Target, a bacterial large ribosomal subunit protein uL6 alpha-beta domain-containing protein: MSKIGKRPIKLVQDVKVAFNNRVLEVKGPKGSLSSRHIGIDLVIDNETLSVIPSNEGSTKTALIGTTWKLINNMIHGVSQGFQKQLNLVGVGF

Starting binder, a 125-residue nanobody: DVQLVESGGGSVQAGGSLRLSCAASGKTFRIKTMGWFRQAPGKEREGVAAGLVNDDLTYYADSVKGRFTVSLDNAENTVYLQMNSLKPEDTALYYCAADRFYIVGSLRVEDFDYWGQGTQVTVSS

Here is the predicted structure of the unmutated complex.
Amino acid sequence: MSKIGKRPIKLVQDVKVAFNNRVLEVKGPKGSLSSRHIGIDLVIDNETLSVIPSNEGSTKTALIGTTWKLINNMIHGVSQGFQKQLNLVGVGF
Amino acid sequence: DVQLVESGGGSVQAGGSLRLSCAASGKTFRIKTMGWFRQAPGKEREGVAAGLVNDDLTYYADSVKGRFTVSLDNAENTVYLQMNSLKPEDTALYYCAADRFYIVGSLRVEDFDYWGQGTQVTVSS
């Protein structure tokens, strides 16, 4: 059984990433986002990005999952944008 | 900052082979992706091949798959392009490019920040 936080995040072609000094940077057509991540490490392998526990101290399972969801959302946000637009077209226009 | 110098260009008959090299110097520890682009006369610059530093991932334009191989020597900060089965359509100025981000699969010019001056490859029929 897979937990979302344990699956590698697939990197899409129009997004580029860097992780340096605990800061993740993601850039894509819709903009750039960055976030600081302590207590985890990021591994880029092939076309995927994995969230793994840090070697320094204990890492809670919840932190892995939360970090995974944040990064996945950052990648989608800079690629395709966030789907939070209100429908401005009312009935009868 | 980062400087890229290409070498290995020249003239060759169709069906022949050439190997291009690109050496990086300066702040090379920042480079995460290296690759090759080309520009034929009257055409836009197009991506050819790229790879990730310290990773096995390489990727290619469809027009060169199976004929060209990109490889990286991370100890020497050098990227190579082995070009086999060359065609007259491969005639172009070949540029080395690099970027400080991991670029997975994209061969777009705007995704690469560092560029060499280019080396000419001419393939005669």

The site comprised the target's strand residues Asp14 to Ala18, Glu25, Lys27, Ile44 and Asp45, with loop residues Leu11 to Gln13, Asn46 and Glu47. The binder's CDR3 loop lay along the strand around Val17, while CDR2 faced Asp45 to Glu47. Numbering is sequential along each chain and follows no antibody scheme. All structures and binding outcomes here were predicted by computer, not measured. Each round mutated the best design so far, called the parent, and was judged against it.

Round 1 changed the binder's Val104 to Ala, in CDR3, and the predicted consequence was a loss of binding. Valine had rested against the target's Leu11 and Glu47, whereas the alanine variant could not be placed reliably on the target. A lone methyl group was probably too small to fill that space.

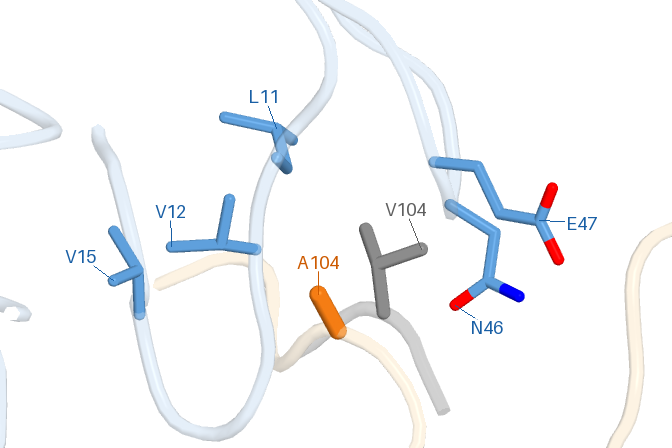
Val104 to Ala, with the old side chain in gray, the new one in orange and target residues, including Leu11 and Glu47, in blue. The close-ups each come from a single predicted structure, whose polar contacts are dashed; the text counts only contacts that most of the models share.

In round 2, with the binder's Val104 to Ser, predicted binding went down. No dependable bound arrangement emerged. Serine is both smaller and more polar than valine, so it was plausibly a poor partner for the target's hydrophobic Leu11. The parent kept its valine.

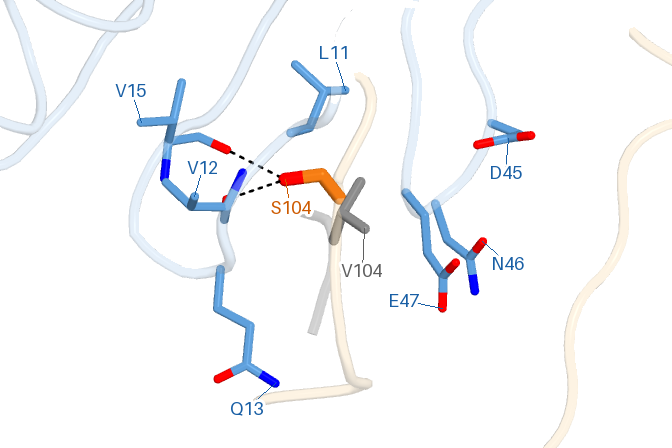
Val104 to Ser, shown with target residues including Leu11, Val15 and Glu47.

The Phe101 to Glu mutation of round 3, also in CDR3, compromised predicted affinity. The phenyl ring had lain across the target's Lys16, Val17, Ala18, Glu25 and Lys27, a reminder that charged side chains also offer nonpolar stems to cover. The variant's placement was uncertain, but glutamate would remove that cover and bring a negative charge near Glu25.

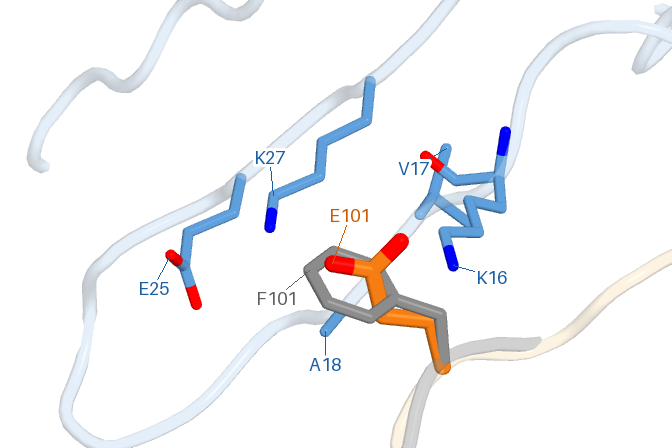
Phe101 to Glu, laid onto the parent's pose beside the target's Lys16, Val17, Ala18, Glu25 and Lys27.

Round 4 indicated that if Asp99 to Glu were made in CDR3, binding would probably be weakened. Aspartate had formed a salt bridge with the target's Lys16, and the variant had no well-defined binding mode. Since glutamate keeps the charge and adds only a methylene group, the position appeared sensitive to side-chain length.

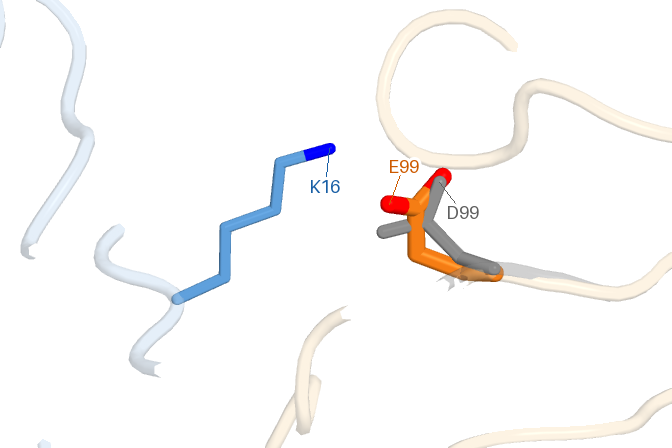
Asp99 to Glu, superimposed on the parent's pose with the target's Lys16.

Round 5 combined Arg100 to Tyr with Phe101 to Thr in CDR3, for a computed loss in binding. Arginine had paired with the target's Glu25 while sitting near the like-charged Lys27. Tyrosine cannot form that salt bridge, and threonine offers much less surface than a phenyl ring. The variant's contacts were uncertain, and the loss could not be assigned to either mutation alone.

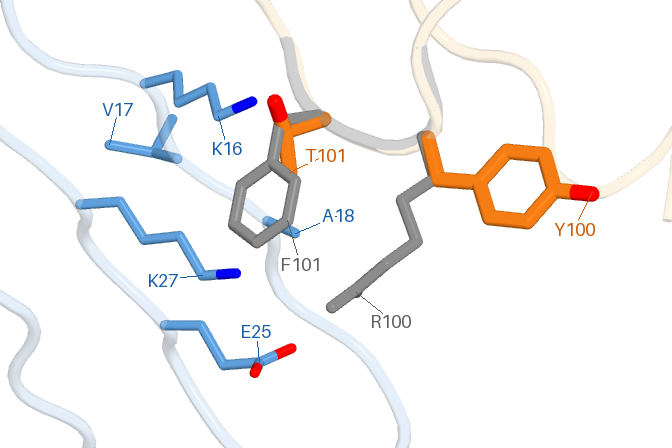
Arg100 to Tyr and Phe101 to Thr, laid onto the parent's pose near the target's Lys16 to Ala18, Glu25 and Lys27.

With the binder's Phe101 to Pro in round 6, modelled binding fell. No trustworthy complex was obtained. Proline lacks the broad aromatic face that had covered the target's strands, and it restricts the backbone next to the binder's Tyr102, whose main chain hydrogen-bonded to that of the target's Val17. Either effect could have contributed. The starting design remained the parent.

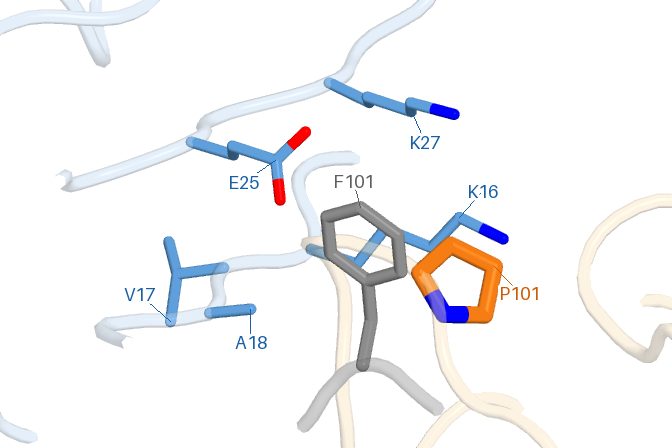
Phe101 to Pro, overlaid on the parent's pose with the target's Lys16 to Ala18, Glu25 and Lys27.

In round 7, the Asp55 to Ser mutation in CDR2 boosted predicted affinity. Aspartate had hydrogen-bonded to the backbone of the target's Asn46, but it also sat close to the negative Asp45. Serine gave up the first interaction and hydrogen-bonded to Asp45 instead. Relief of charge repulsion was a likely reason for the gain, and this variant became the parent.

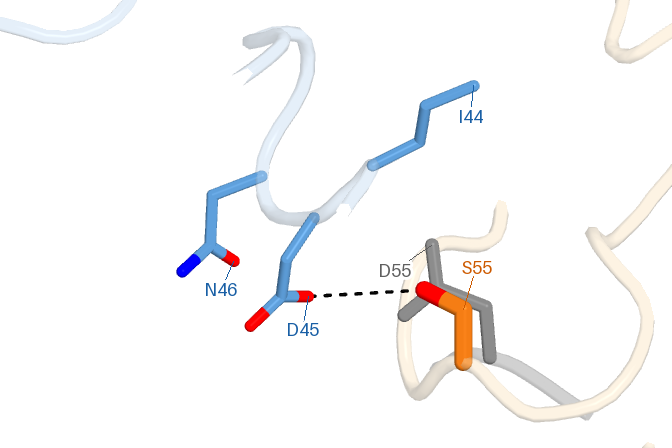
Asp55 to Ser beside the target's Ile44, Asp45 and Asn46.

Round 8 suggested that Glu110 to Asp, in CDR3, would probably leave binding about the same. Neither side chain made lasting contact with the target. Elsewhere, the hydrogen bond from the binder's Ser55 to the target's Asp45 disappeared at no evident cost, hinting that serine had helped mainly by removing a charge. The mutation was not carried forward.

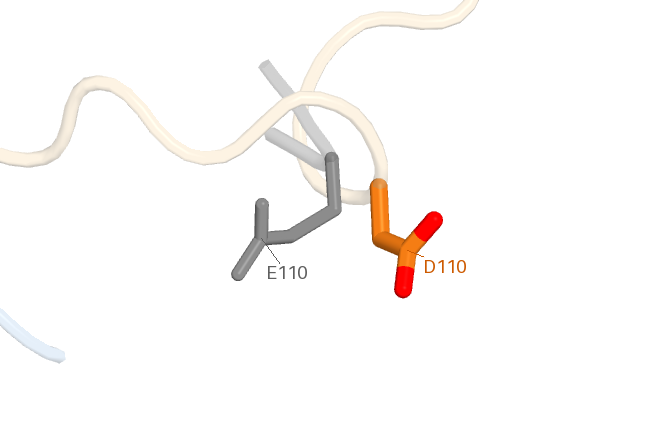
Glu110 to Asp, with no target residue near enough to be drawn.

Round 9 changed the binder's Phe101 to Trp, and the predicted result was a large loss. The variant found no reliable position on the target. Tryptophan is aromatic too, but its larger ring system may not have fitted the patch between the target's Lys16 and Lys27. Together with the earlier replacements, this pointed to a need for phenylalanine's particular size and shape.

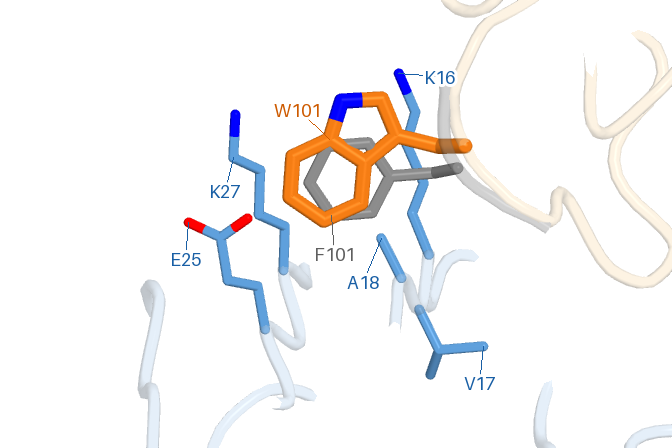
Phe101 to Trp among the target's Lys16, Val17, Ala18, Glu25 and Lys27.

For the binder's Arg100 to Asp in round 10, computed binding went down. The salt bridge to the target's Glu25 vanished, and aspartate only grazed Ala18. A new hydrogen bond from the binder's Arg108 to the backbone of the target's Asp14 did not compensate. Arginine's pairing with Glu25 apparently outweighed any repulsion from Lys27, so removing a like charge need not help when a salt bridge goes with it.

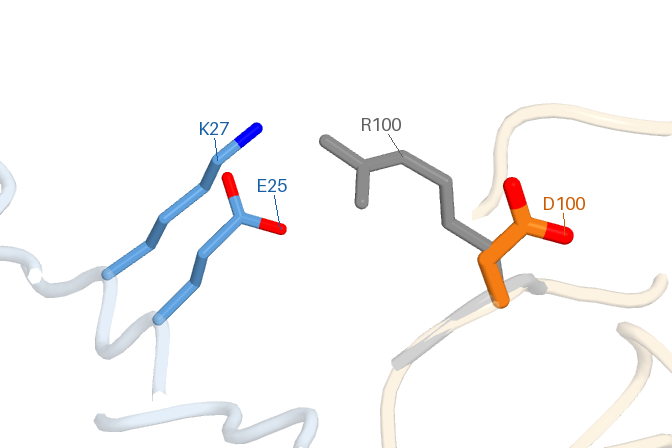
Arg100 to Asp with the target's Glu25 and Lys27.

The paired CDR3 mutations of round 11, Val104 to Pro and Ser106 to Asp, severely compromised predicted affinity. Valine had leaned on the target's Leu11 and Glu47, serine had only brushed Gln13, and the variant could not be positioned with confidence. Proline may have distorted the loop, or aspartate may have been unwelcome near the target's acidic residues, but the two effects were not separated.

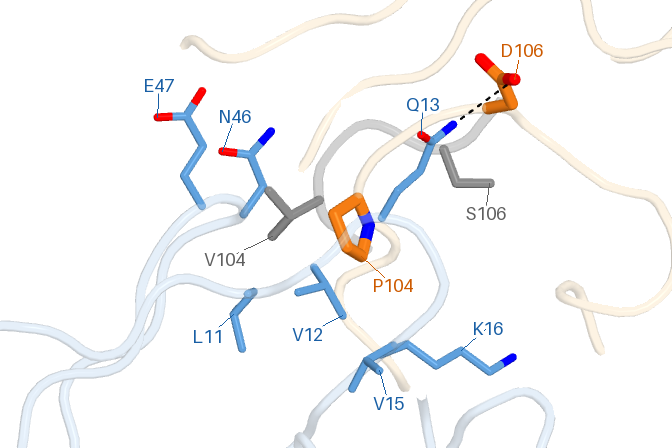
Val104 to Pro and Ser106 to Asp, with target residues including Leu11, Gln13 and Glu47.

Round 12 showed that if Tyr102 to Trp were made in CDR3, binding would probably be little changed. Tryptophan kept the backbone hydrogen bond to the target's Val17, still touched Val17 and Ile44, and also reached Phe19, Leu42 and Leu49. The binder's Leu52 gained contact with Ile44, while its Ser55 lost the bond to Asp45. The contacts did not explain why wider packing brought no benefit, and tyrosine stayed.

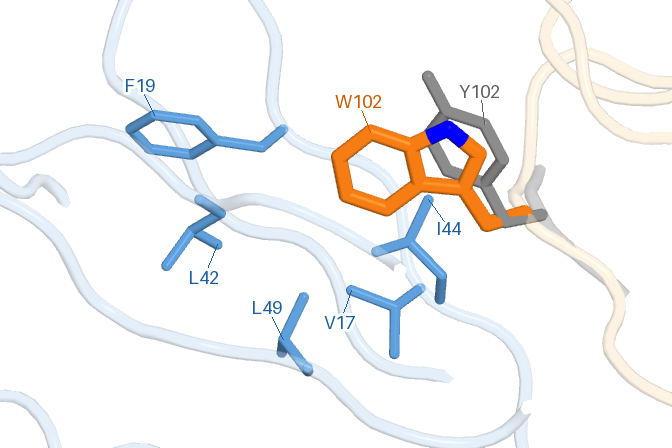
Tyr102 to Trp with the target's Val17, Phe19, Leu42, Ile44 and Leu49.

Round 13 combined Gly105 to Arg with Asp111 to Asn in CDR3, for a predicted gain in binding. Glycine had scarcely met the target's Gln13, whereas arginine lay against Glu47 and formed a salt bridge with it. Asparagine preserved the backbone hydrogen bond that aspartate had made to the target's Lys16, and the binder's Ser55 again lost its bond to Asp45. Arginine looked the likelier contributor, though this round alone could not establish that. Both mutations entered the parent.

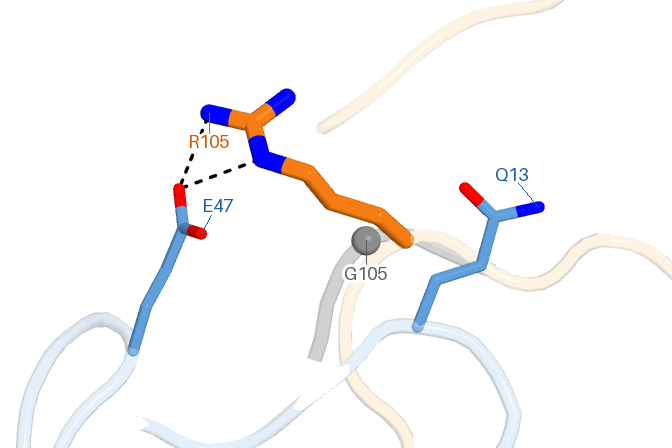
Gly105 to Arg beside the target's Gln13 and Glu47.

With the binder's Val104 to Leu in round 14, predicted binding dropped sharply. Leucine still touched the target's Leu11 and gained a main-chain hydrogen bond with Asp14, but it lost contact with Glu47. Smaller and larger replacements had now both fared worse, suggesting that this space suited valine's compact, branched shape. Valine was retained.

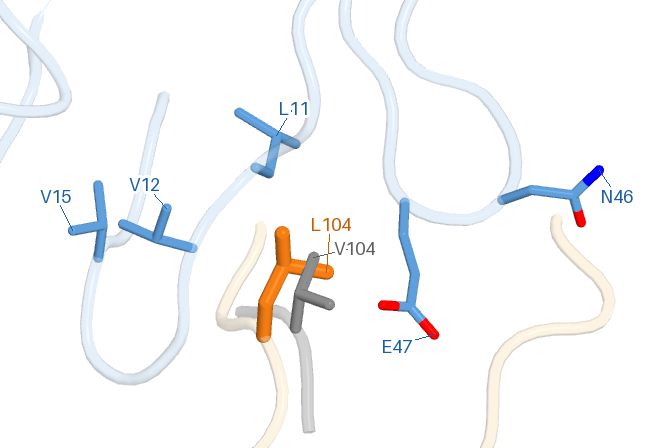
Val104 to Leu, with target residues including Leu11, Val15 and Glu47.

In round 15, the binder's Arg105 to Gly mutation reduced modelled affinity. Glycine made a backbone hydrogen bond to the target's Gln13, but the salt bridge and packing with Glu47 were gone. Because the binder's Asn111 stayed in place, this reversal isolated the arginine and supported its contribution to the earlier gain. The parent kept Arg105.

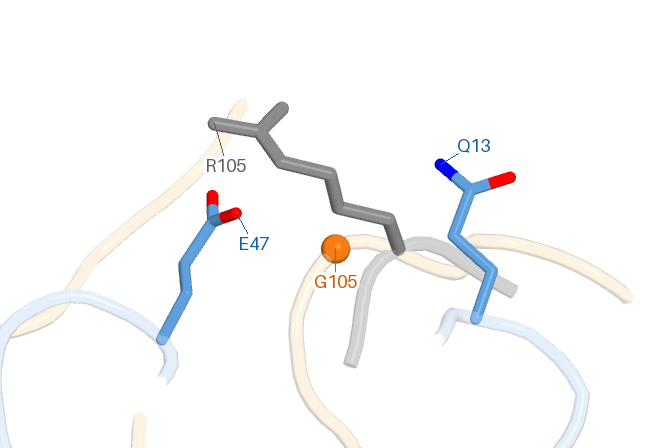
Arg105 to Gly with the target's Gln13 and Glu47.

Round 16 indicated that Leu52 to Trp, in CDR2, would probably improve binding greatly. Leucine had made only glancing contact with the target's Asn46, while tryptophan spread over Ile44, Asp45 and Glu47. The binder's Val104 also gained contacts with the target's Val12 and Gln13 and a main-chain hydrogen bond with Asp14, although its Tyr102 no longer packed against Val17. The large ring plausibly filled unused space and helped CDR3 settle. The mutation was kept.

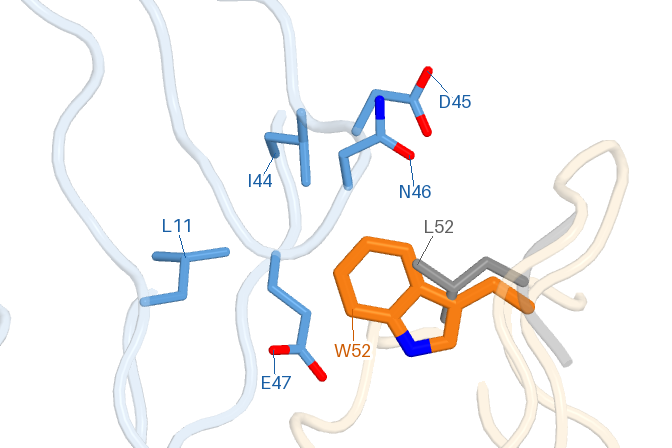
Leu52 to Trp, with target residues including Ile44, Asp45, Asn46 and Glu47.

The best design overall carried Leu52 to Trp, Asp55 to Ser, Gly105 to Arg and Asp111 to Asn. It was predicted to bind far better than the starting nanobody, with a confidently modelled interface.

Its sequence was: DVQLVESGGGSVQAGGSLRLSCAASGKTFRIKTMGWFRQAPGKEREGVAAGWVNSDLTYYADSVKGRFTVSLDNAENTVYLQMNSLKPEDTALYYCAADRFYIVRSLRVENFDYWGQGTQVTVSS

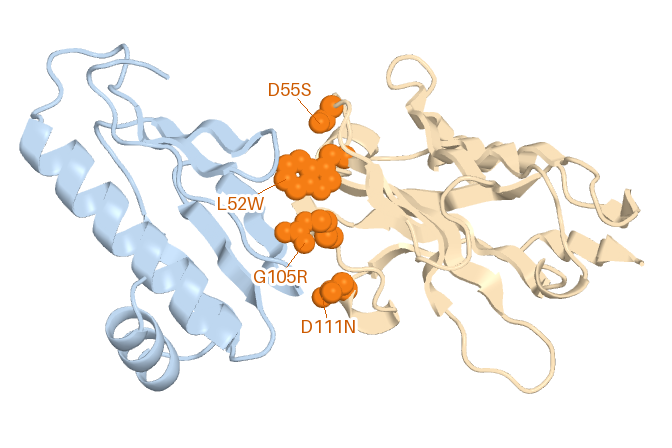
The whole final complex, with the target in pale blue, the binder in pale orange and side chains that differ from the start as orange spheres.

For this target, the predictions favored a CDR3 that ran along the strand, with main-chain hydrogen bonds from the binder's Tyr102 to the target's Val17 and from its Val104 to Asp14 and Val15. They favored a short acid at binder position 99 for the target's Lys16, arginine at 100 for Glu25, phenylalanine at 101 across the strand surface and valine at 104 against Leu11. Position 102 accepted either tyrosine or tryptophan. The binder's Leu57, Ile103, Ser106 and Asn111 also touched the target, though their separate contributions were not established.

Around the target's Ile44 to Glu47, the predictions favored a broad aromatic ring at binder position 52, a small neutral residue at 55 and a long, positive side chain at 105. They argued against placing an acid beside the target's Asp45, reversing the charge at binder position 100 or reshaping the side chains at 99, 101 and 104, where even conservative replacements lowered predicted binding. The computed gains came where the binder had faced a like charge without a compensating salt bridge, or had hardly reached the target at all.